Designing a nanobody against an iron-containing alcohol dehydrogenase

The target is the iron-containing alcohol dehydrogenase of Sulfolobus acidocaldarius.

Target sequence, possibly a single domain: MEIKEHIINLPKHIYTGYGILDNFRNYLQTLNLPQPFLVITGPVIHQEIFSKRIEEHIKDFKYEVVIVNKSDLSEAEKVEDIARQKGIKTILGVGGGTVIDIAKFTAYKIDLSLIHI

Starting nanobody, numbered sequentially along the chain: QVQLQESGGGLVMTGGSLRLSCAVSGRTDDVHFVAWFRQAPGKEREFVSGMDLYTGKTYSADSVKDRFTISRDKTKNTVYLQMNSLKPEDTAVYYCAASLTFSKERYLRTEAYDYWGQGTQVTVSS

Co-folded model of the target and the binder:
């Protein structure tokens, strides 16, 4: 199967999908990345986008959700510790700015693949 | 580090009400989900009710959803469990638990929770 997204070589693999909300479940199934996922998102995106539109499409996947508020070392260390403690196998970043910075750092630091949307 | 302290337990007659409190201290901004569990003698801890502290969304076991209400006072970092129409089968030690993450698959399980309080006894008599 051919995957049509951009790969950025910082962590193990970075998968970025444009417009994937319409087919998100199928997109994740095609990637077949190991579970459980750590969903990293912000408070607004969590409440308005993830909970309302994304969660239904990934309900059959094993995942944990963590909220980040700022792009600093303390937040990054918190997320890294959570990922290690919870046995996370893939990072799923939902959002921009702060979220993507933390997601990239975490995936790189513990050598995991990253899905960004 | 997060610390949880329950209070408000006690003895109450069938049909009565109690309000439990869970005071959350330490790195309170790190807490994503707070839940109440209970454990009757000889039984395993079971989920009662929980709240996502970012969305305000609440979850309750079917056995209590019409009688128990979870709520939060952000200014006091305290989560409450209002228990109405109490029955003898509600007799248990009630525990507050906190998680730094939320999982829709795992929130019913004790293993999902990173921090626990010491518990408060609720006894419902006939």
């Amino acid at each position: 199967m051919e995957i049509k997204e951009h790969i950025i070589n910082l962590p193990k693999h970075i998968y970025t999908g444009y417009g994937i909300l319409d087919n998100f479940r199928n997109y994740l199934q095609t990637l077949n990345l190991p579970q459980p996922f750590l969903v990293i998102t912000g408070p607004v995106i969590h409440q308005e986008i993830f909970s309302k539109r994304i969660e239904e499409h990934i309900k059959d996947f094993k995942y944990e959700v963590v909220i980040v508020n700022k792009s600093d070392l303390s937040e990054a260390e918190k997320v890294e510790d959570i990922a290690r403690q919870k046995g996370i196998k893939t990072i799923l970043g939902v959002g921009g700015g702060t979220v993507i910075d933390i997601a990239k750092f975490t995936a790189y630091k513990i050598d995991l693949s990253l899905i960004h949307i | 580090q997060v610390q949880l302290q329950e209070s408000g337990g006690g003895l109450v007659m069938t049909g009565g009400s109690l309000r439990l409190s869970c005071a959350v201290s330490g790195r309170t901004d790190d807490v994503h989900f707070v839940a109440w569990f209970r454990q009757a003698p000889g039984k395993e801890r079971e989920f009662v009710s929980g709240m996502d502290l970012y969305t305000g969304k609440t979850y309750s076991a079917d056995s209590v959803k019409d009688r128990f209400t979870i709520s939060r006072d952000k200014t006091k970092n305290t989560v409450y469990l209002q228990m109405n129409s109490l029955k003898p089968e509600d007799t248990a030690v009630y525990y507050c638990a906190a998680s730094l993450t939320f999982s829709k698959e795992r929130y019913l399980r004790t293993e999902a929770y990173d921090y626990w309080g010491q518990g408060t006894q609720v006894t419902v008599s006939s």

All structures and outcomes here are computed by a structure prediction model rather than measured, and real binding may differ.

1. The starting nanobody is the first template, the design to beat. What does E105L do, given that this CDR3 glutamate only grazes target K62? The design scores below the template. The model cannot place it reliably on the target, so no contacts explain the result.

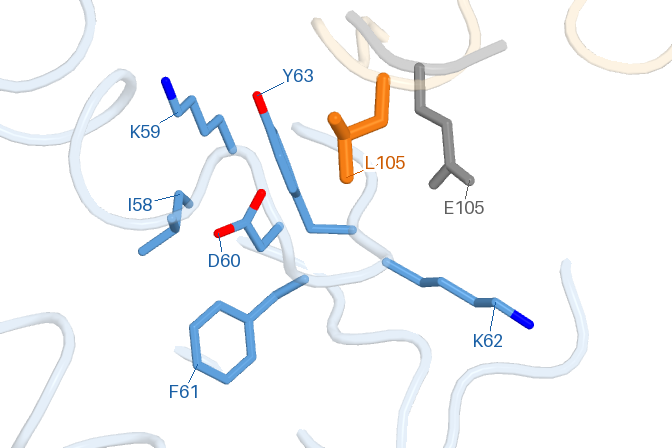
E105L near target I58 to Y63, with the old side chain gray, the new one orange and the target's residues blue. Dashes in these pictures mark polar contacts in a single prediction; the discussion ignores those that don't recur across predictions.

2. In CDR1, H32 lies against target V65 and I67 and hydrogen-bonds to the V65 backbone. How does H32F fare? Predicted binding is much stronger, and this becomes the template. Phenylalanine gives up the hydrogen bond and contacts target H46, V65, V66 and I67. The gain may come from taking a polar ring off a largely nonpolar patch, and need not reflect the added contacts.

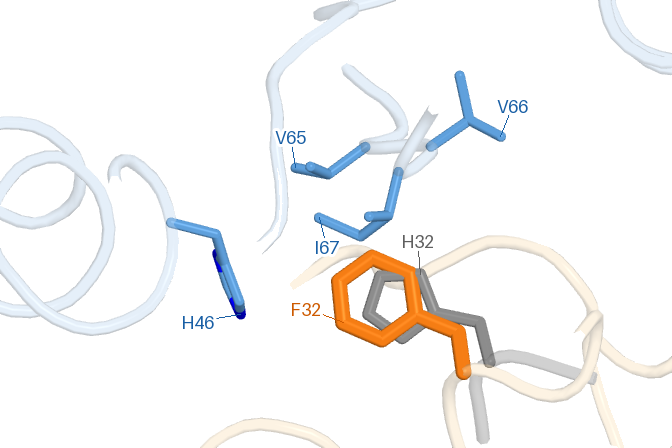
H32F beside target H46, V65, V66 and I67.

3. F102 in CDR3 bonds to target V65, backbone to backbone. Does its side chain matter, as judged by F102L? The replacement is expected to hurt. The backbone bond survives, but binder S103 switches its hydrogen bond from target Y63 to E64, and binder K104 moves from target E55 to Y63. The aromatic ring may help shape the loop.

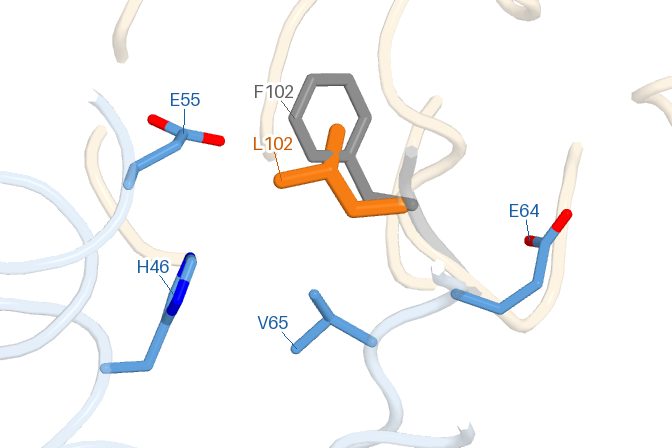
F102L with target H46, E55, E64 and V65.

4. L100 in CDR3 rests on I82, in a target helix. What follows from L100F? The design scores level with the template, which keeps leucine. Phenylalanine meets the same isoleucine, so its extra bulk apparently adds little.

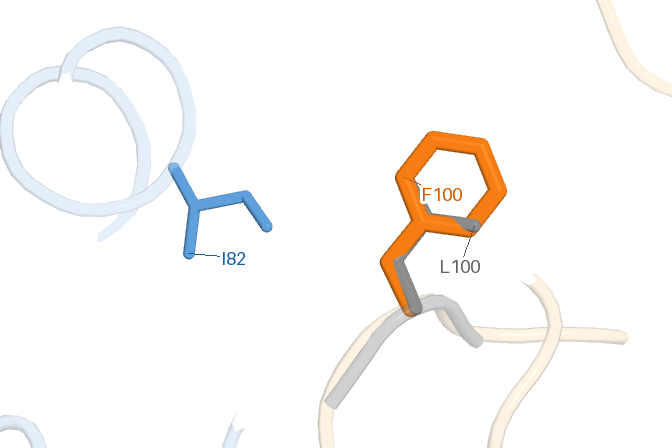
L100F next to target I82.

5. K104 in CDR3 leans against target E55. What is the effect of K104N? It outperforms the template in silico and is carried forward. Asparagine hydrogen-bonds to the backbone of target K59, F61 and Y63, lies against Y63 and pairs with it main chain to main chain. Binder S103 shifts its bond from target Y63 to E64. A short amide, able to both donate and accept hydrogen bonds, probably suits this exposed backbone better than a long, flexible lysine.

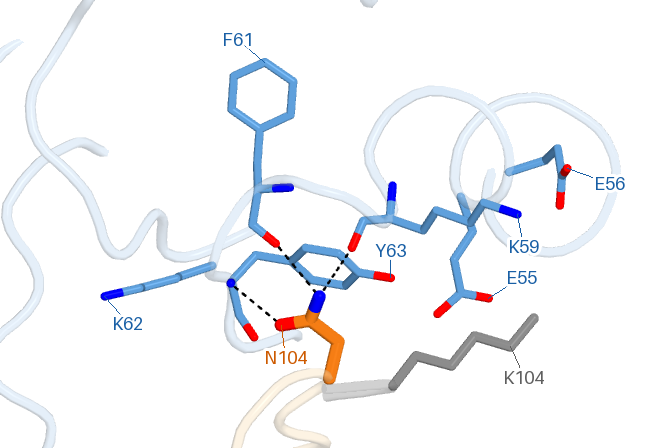
K104N among target E55, K59, F61, K62 and Y63.

6. With binder S103 now hydrogen-bonded to target E64, what does S103H bring? Predicted binding is weaker. Histidine bonds instead to the backbone of target F61 and touches Y63. Although some contacts appear elsewhere, binder N104 loses its bond to target K59, and CDR2 residues Y54 and T55 leave target H46. The larger side chain seems to disturb how the loops sit.

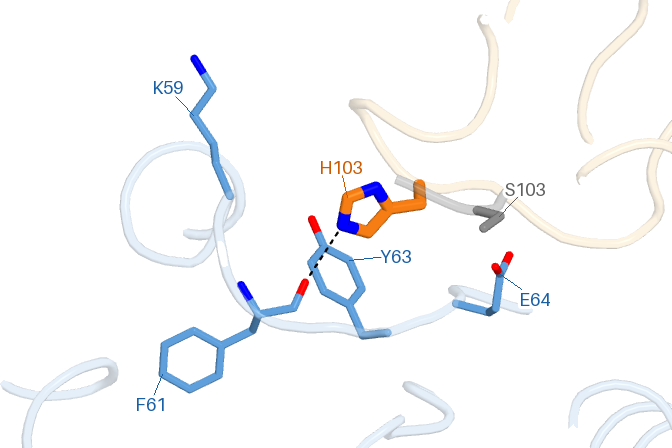
S103H with target K59, F61, Y63 and E64.

7. Binder F32 covers target H46, V65, V66 and I67. How does the larger ring of F32W compare? It scores below the template. Tryptophan misses V66; binder T55 loses target H46, and binder A112 its bond to target K86. A new salt bridge from binder K57 to target E55 does not compensate. The indole may be too bulky to fit without shifting the nanobody.

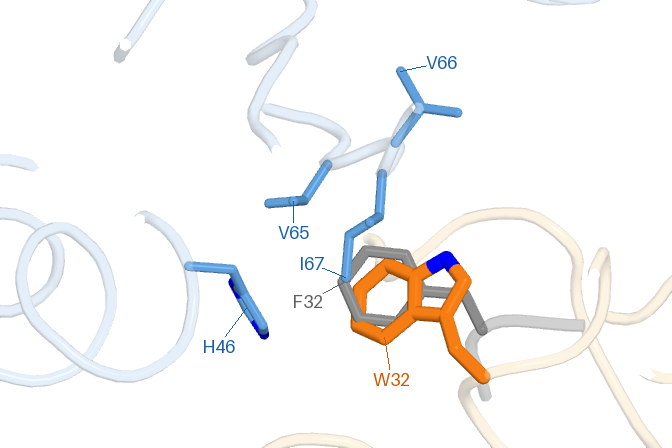
F32W against target H46, V65, V66 and I67.

8. What of F32W/S103G, which changes both the ring on that patch and the serine bonded to target E64? It underperforms the template in silico by a wide margin. Tryptophan retains only target I67, glycine reaches E64 through its backbone, and binder R106 comes near the likewise positive target K86. A bulky ring and a looser loop may compound each other, though glycine is not tested alone.

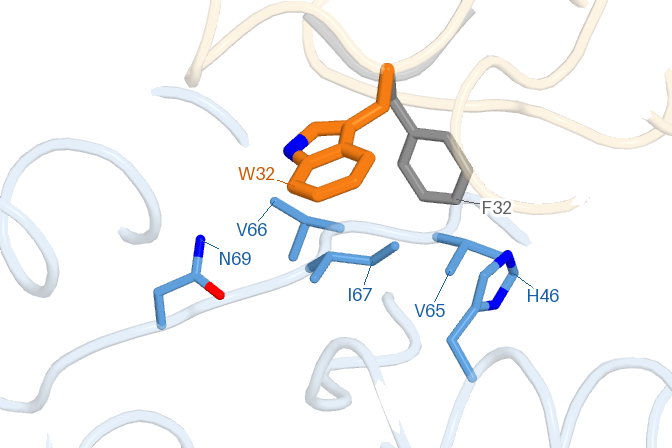
F32W with target H46, V65, V66, I67 and N69.

9. Binder L100 now only brushes target V65, V66 and I82, while binder F102 holds its backbone bond to V65. Where does L100T/F102W land? Below the template. Threonine is just as loosely engaged, while tryptophan keeps the backbone bond, rests on V65 and hydrogen-bonds to target E55. These contacts do not explain the decline, and neither replacement can be singled out.

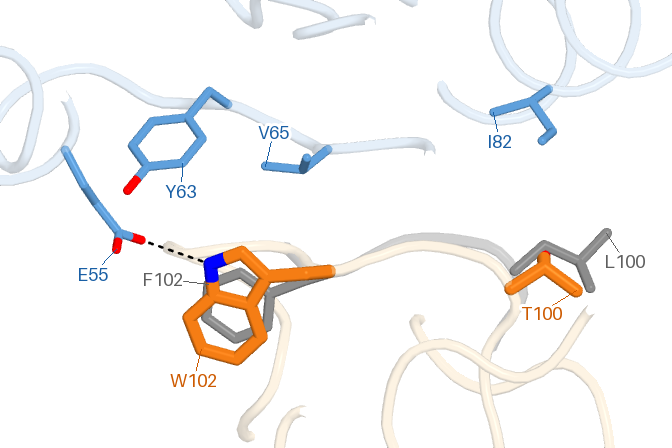
L100T/F102W near target E55, Y63, V65 and I82.

10. In CDR3, S99 lightly touches target K86 and S103 bonds to target E64. What happens with S99P/S103T? Predicted binding is much weaker. Proline has no lasting target contact, threonine loses the E64 bond, and binder F32 comes away from target H46, V65 and V66. Binder R106 again nears target K86. Rigid proline, branched threonine or both may distort the loop.

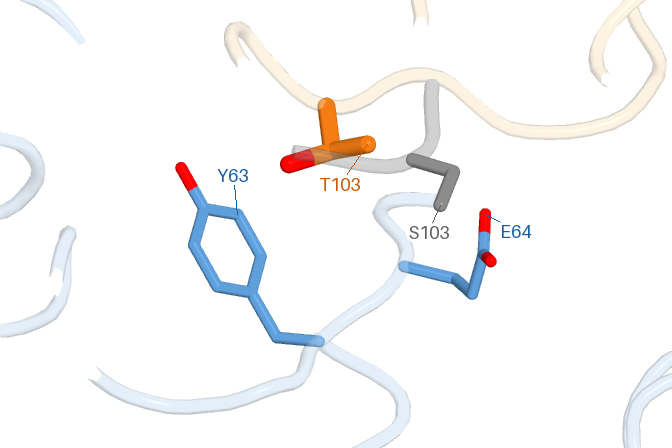
S103T beside target Y63 and E64.

11. How does F32H/S103N perform, replacing the ring over target H46 and V65 to I67 along with the serine bonded to target E64? It scores far below the template. Histidine hydrogen-bonds to H46 and the V65 backbone, and asparagine still bonds to E64, but binder Y54 loses target H46 and binder A112 loses target K86. Design 2 suggests that histidine accounts for some of the drop; asparagine's share is unknown.

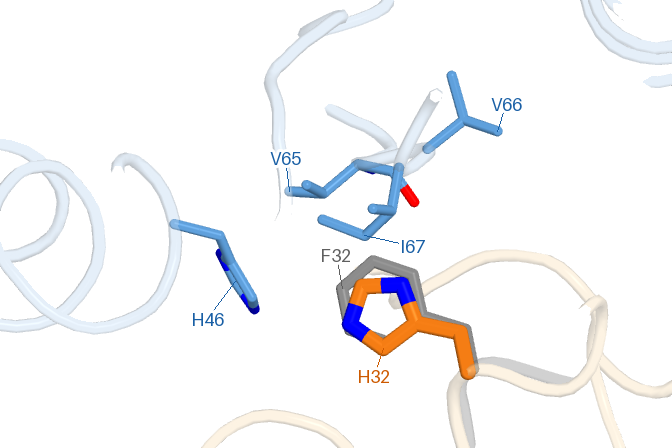
F32H facing target H46, V65, V66 and I67.

12. Binder F32 sits on the same patch, and R106 in CDR3 forms a salt bridge with target E64. What is expected of F32Y/R106W? It is expected to hurt considerably. Tyrosine keeps the ring's contacts and adds a hydrogen bond to target H46, whereas tryptophan scarcely reaches E64. Losing the salt bridge or burying a hydroxyl could be responsible, even though binder K57 gains a bridge to target E55.

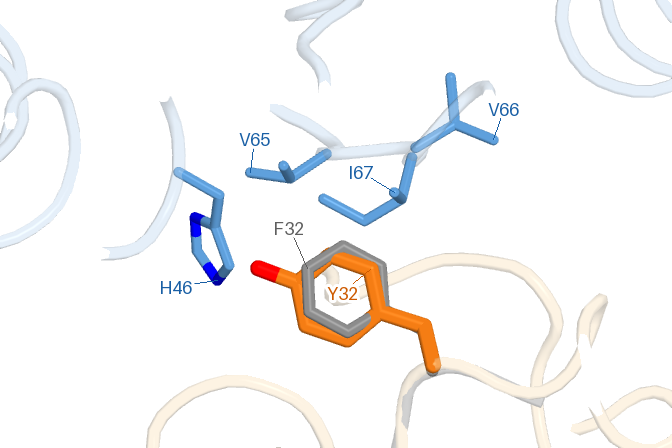
F32Y alongside target H46, V65, V66 and I67.

13. In the template's CDR3, E105 lies against target K62 in a salt bridge, and L108 has no consistent target contact. What does E105Q/L108G do? It scores above the template, and both replacements are carried forward. Glutamine stays against K62 and hydrogen-bonds to the backbone of target K59, D60 and F61; glycine makes no steady contact. Unlike glutamate, an amide can donate to backbone carbonyls, a plausible source of the gain, but glycine may also contribute through the loop's shape.

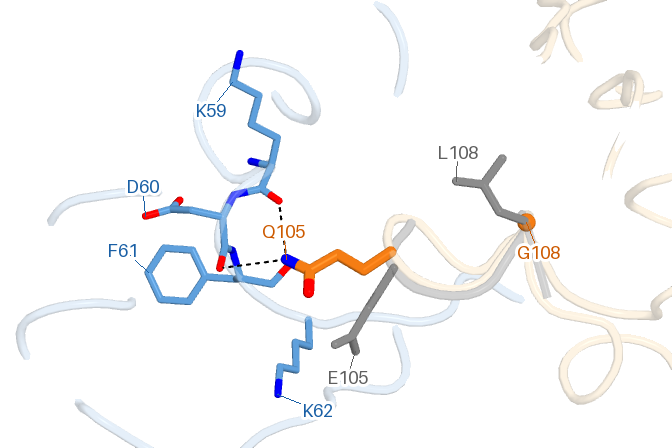
E105Q/L108G with target K59, D60, F61 and K62.

14. Binder N104 bonds to the backbone of target K59, F61 and Y63, and the backbone of binder A112 bonds to target K86. How does N104Y/A112N turn out? It underperforms the template in silico. Tyrosine turns toward target F50, S51 and E55, retaining a backbone bond to Y63, while asparagine preserves the K86 bond. Binder S103 and Q105 lose their bonds to target E64 and D60, respectively. The disrupted network around position 104 is the likelier cause, though neither replacement is isolated.

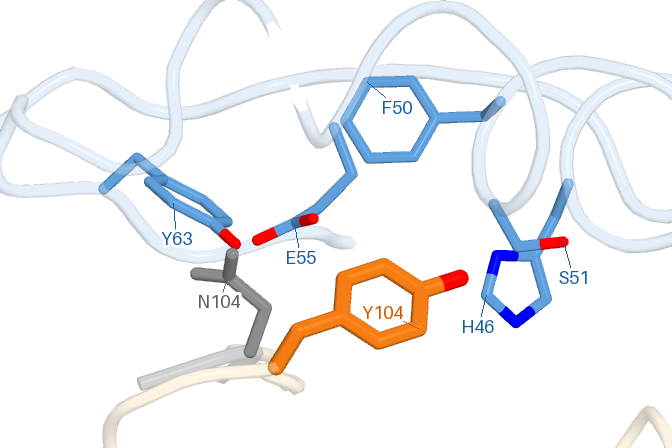
N104Y near target F50, S51, E55 and Y63, with the old binder laid onto the new pose.

15. What if F32T removes the binder's ring from target H46, V65, V66 and I67? Predicted binding is about unchanged, and the template keeps phenylalanine. Threonine only skims V65 and I67, so the contacts do not explain the tie. Perhaps avoiding an ill-suited ring matters more here than filling the patch.

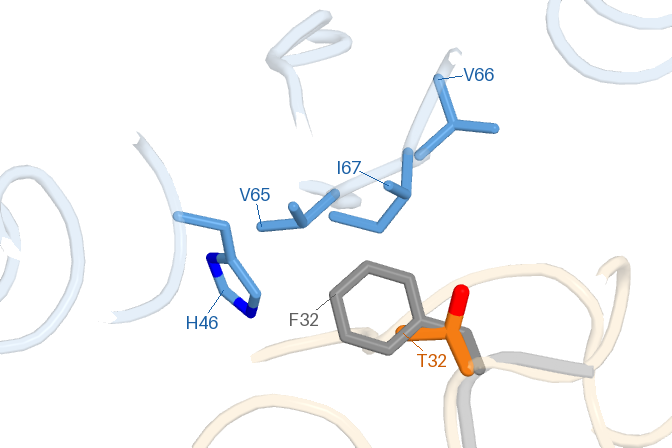
F32T by target H46, V65, V66 and I67.

The best overall is design 13, which carries H32F/K104N/E105Q/L108G and scores far above the starting nanobody, with a confidently predicted interface.

Final sequence: QVQLQESGGGLVMTGGSLRLSCAVSGRTDDVFFVAWFRQAPGKEREFVSGMDLYTGKTYSADSVKDRFTISRDKTKNTVYLQMNSLKPEDTAVYYCAASLTFSNQRYGRTEAYDYWGQGTQVTVSS

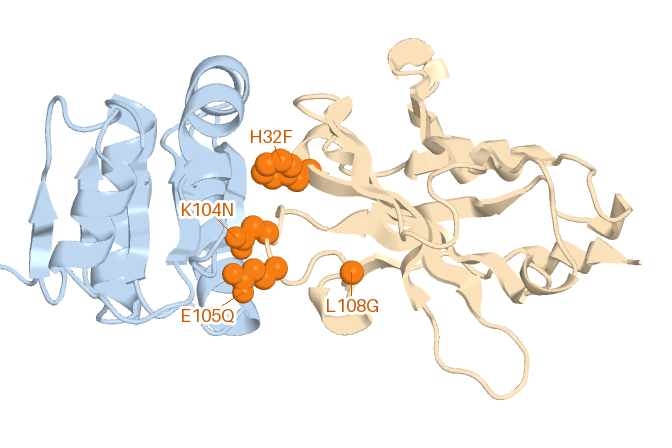
The whole final complex, with the target pale blue, the binder pale orange and the side chains that differ from the start as orange spheres.

The predictions favor a binder whose CDR3 engages the target's exposed backbone from K59 to V65. Binder F102 pairs with target V65 through the main chain and is preferred to leucine. Serine at 103 bonds to target E64, and every design replacing it scores lower. Neutral amides suit the next positions: asparagine at 104 and, with the caveat that it arrives together with G108, glutamine at 105.

Around this core, binder L100 and T101 meet target I82, with leucine or phenylalanine serving equally at 100. In the model, CDR2 residues D52, Y54 and T55 hold the target helix around H46 and Q47, and binder D30, A112 and D114 reach target K78, K86 and Q85, respectively. Binder position 32, facing target V65 to I67, accepts phenylalanine or the smaller threonine.

The predictions disfavor histidine or tryptophan at 32, histidine at 103 and leucine at 105. Paired replacements also caution, less directly, against proline at 99, tyrosine at 104 and giving up R106. Added hydrogen bonds alone do not ensure stronger predicted binding; those in the favored designs come with the rest of the interface left largely in place.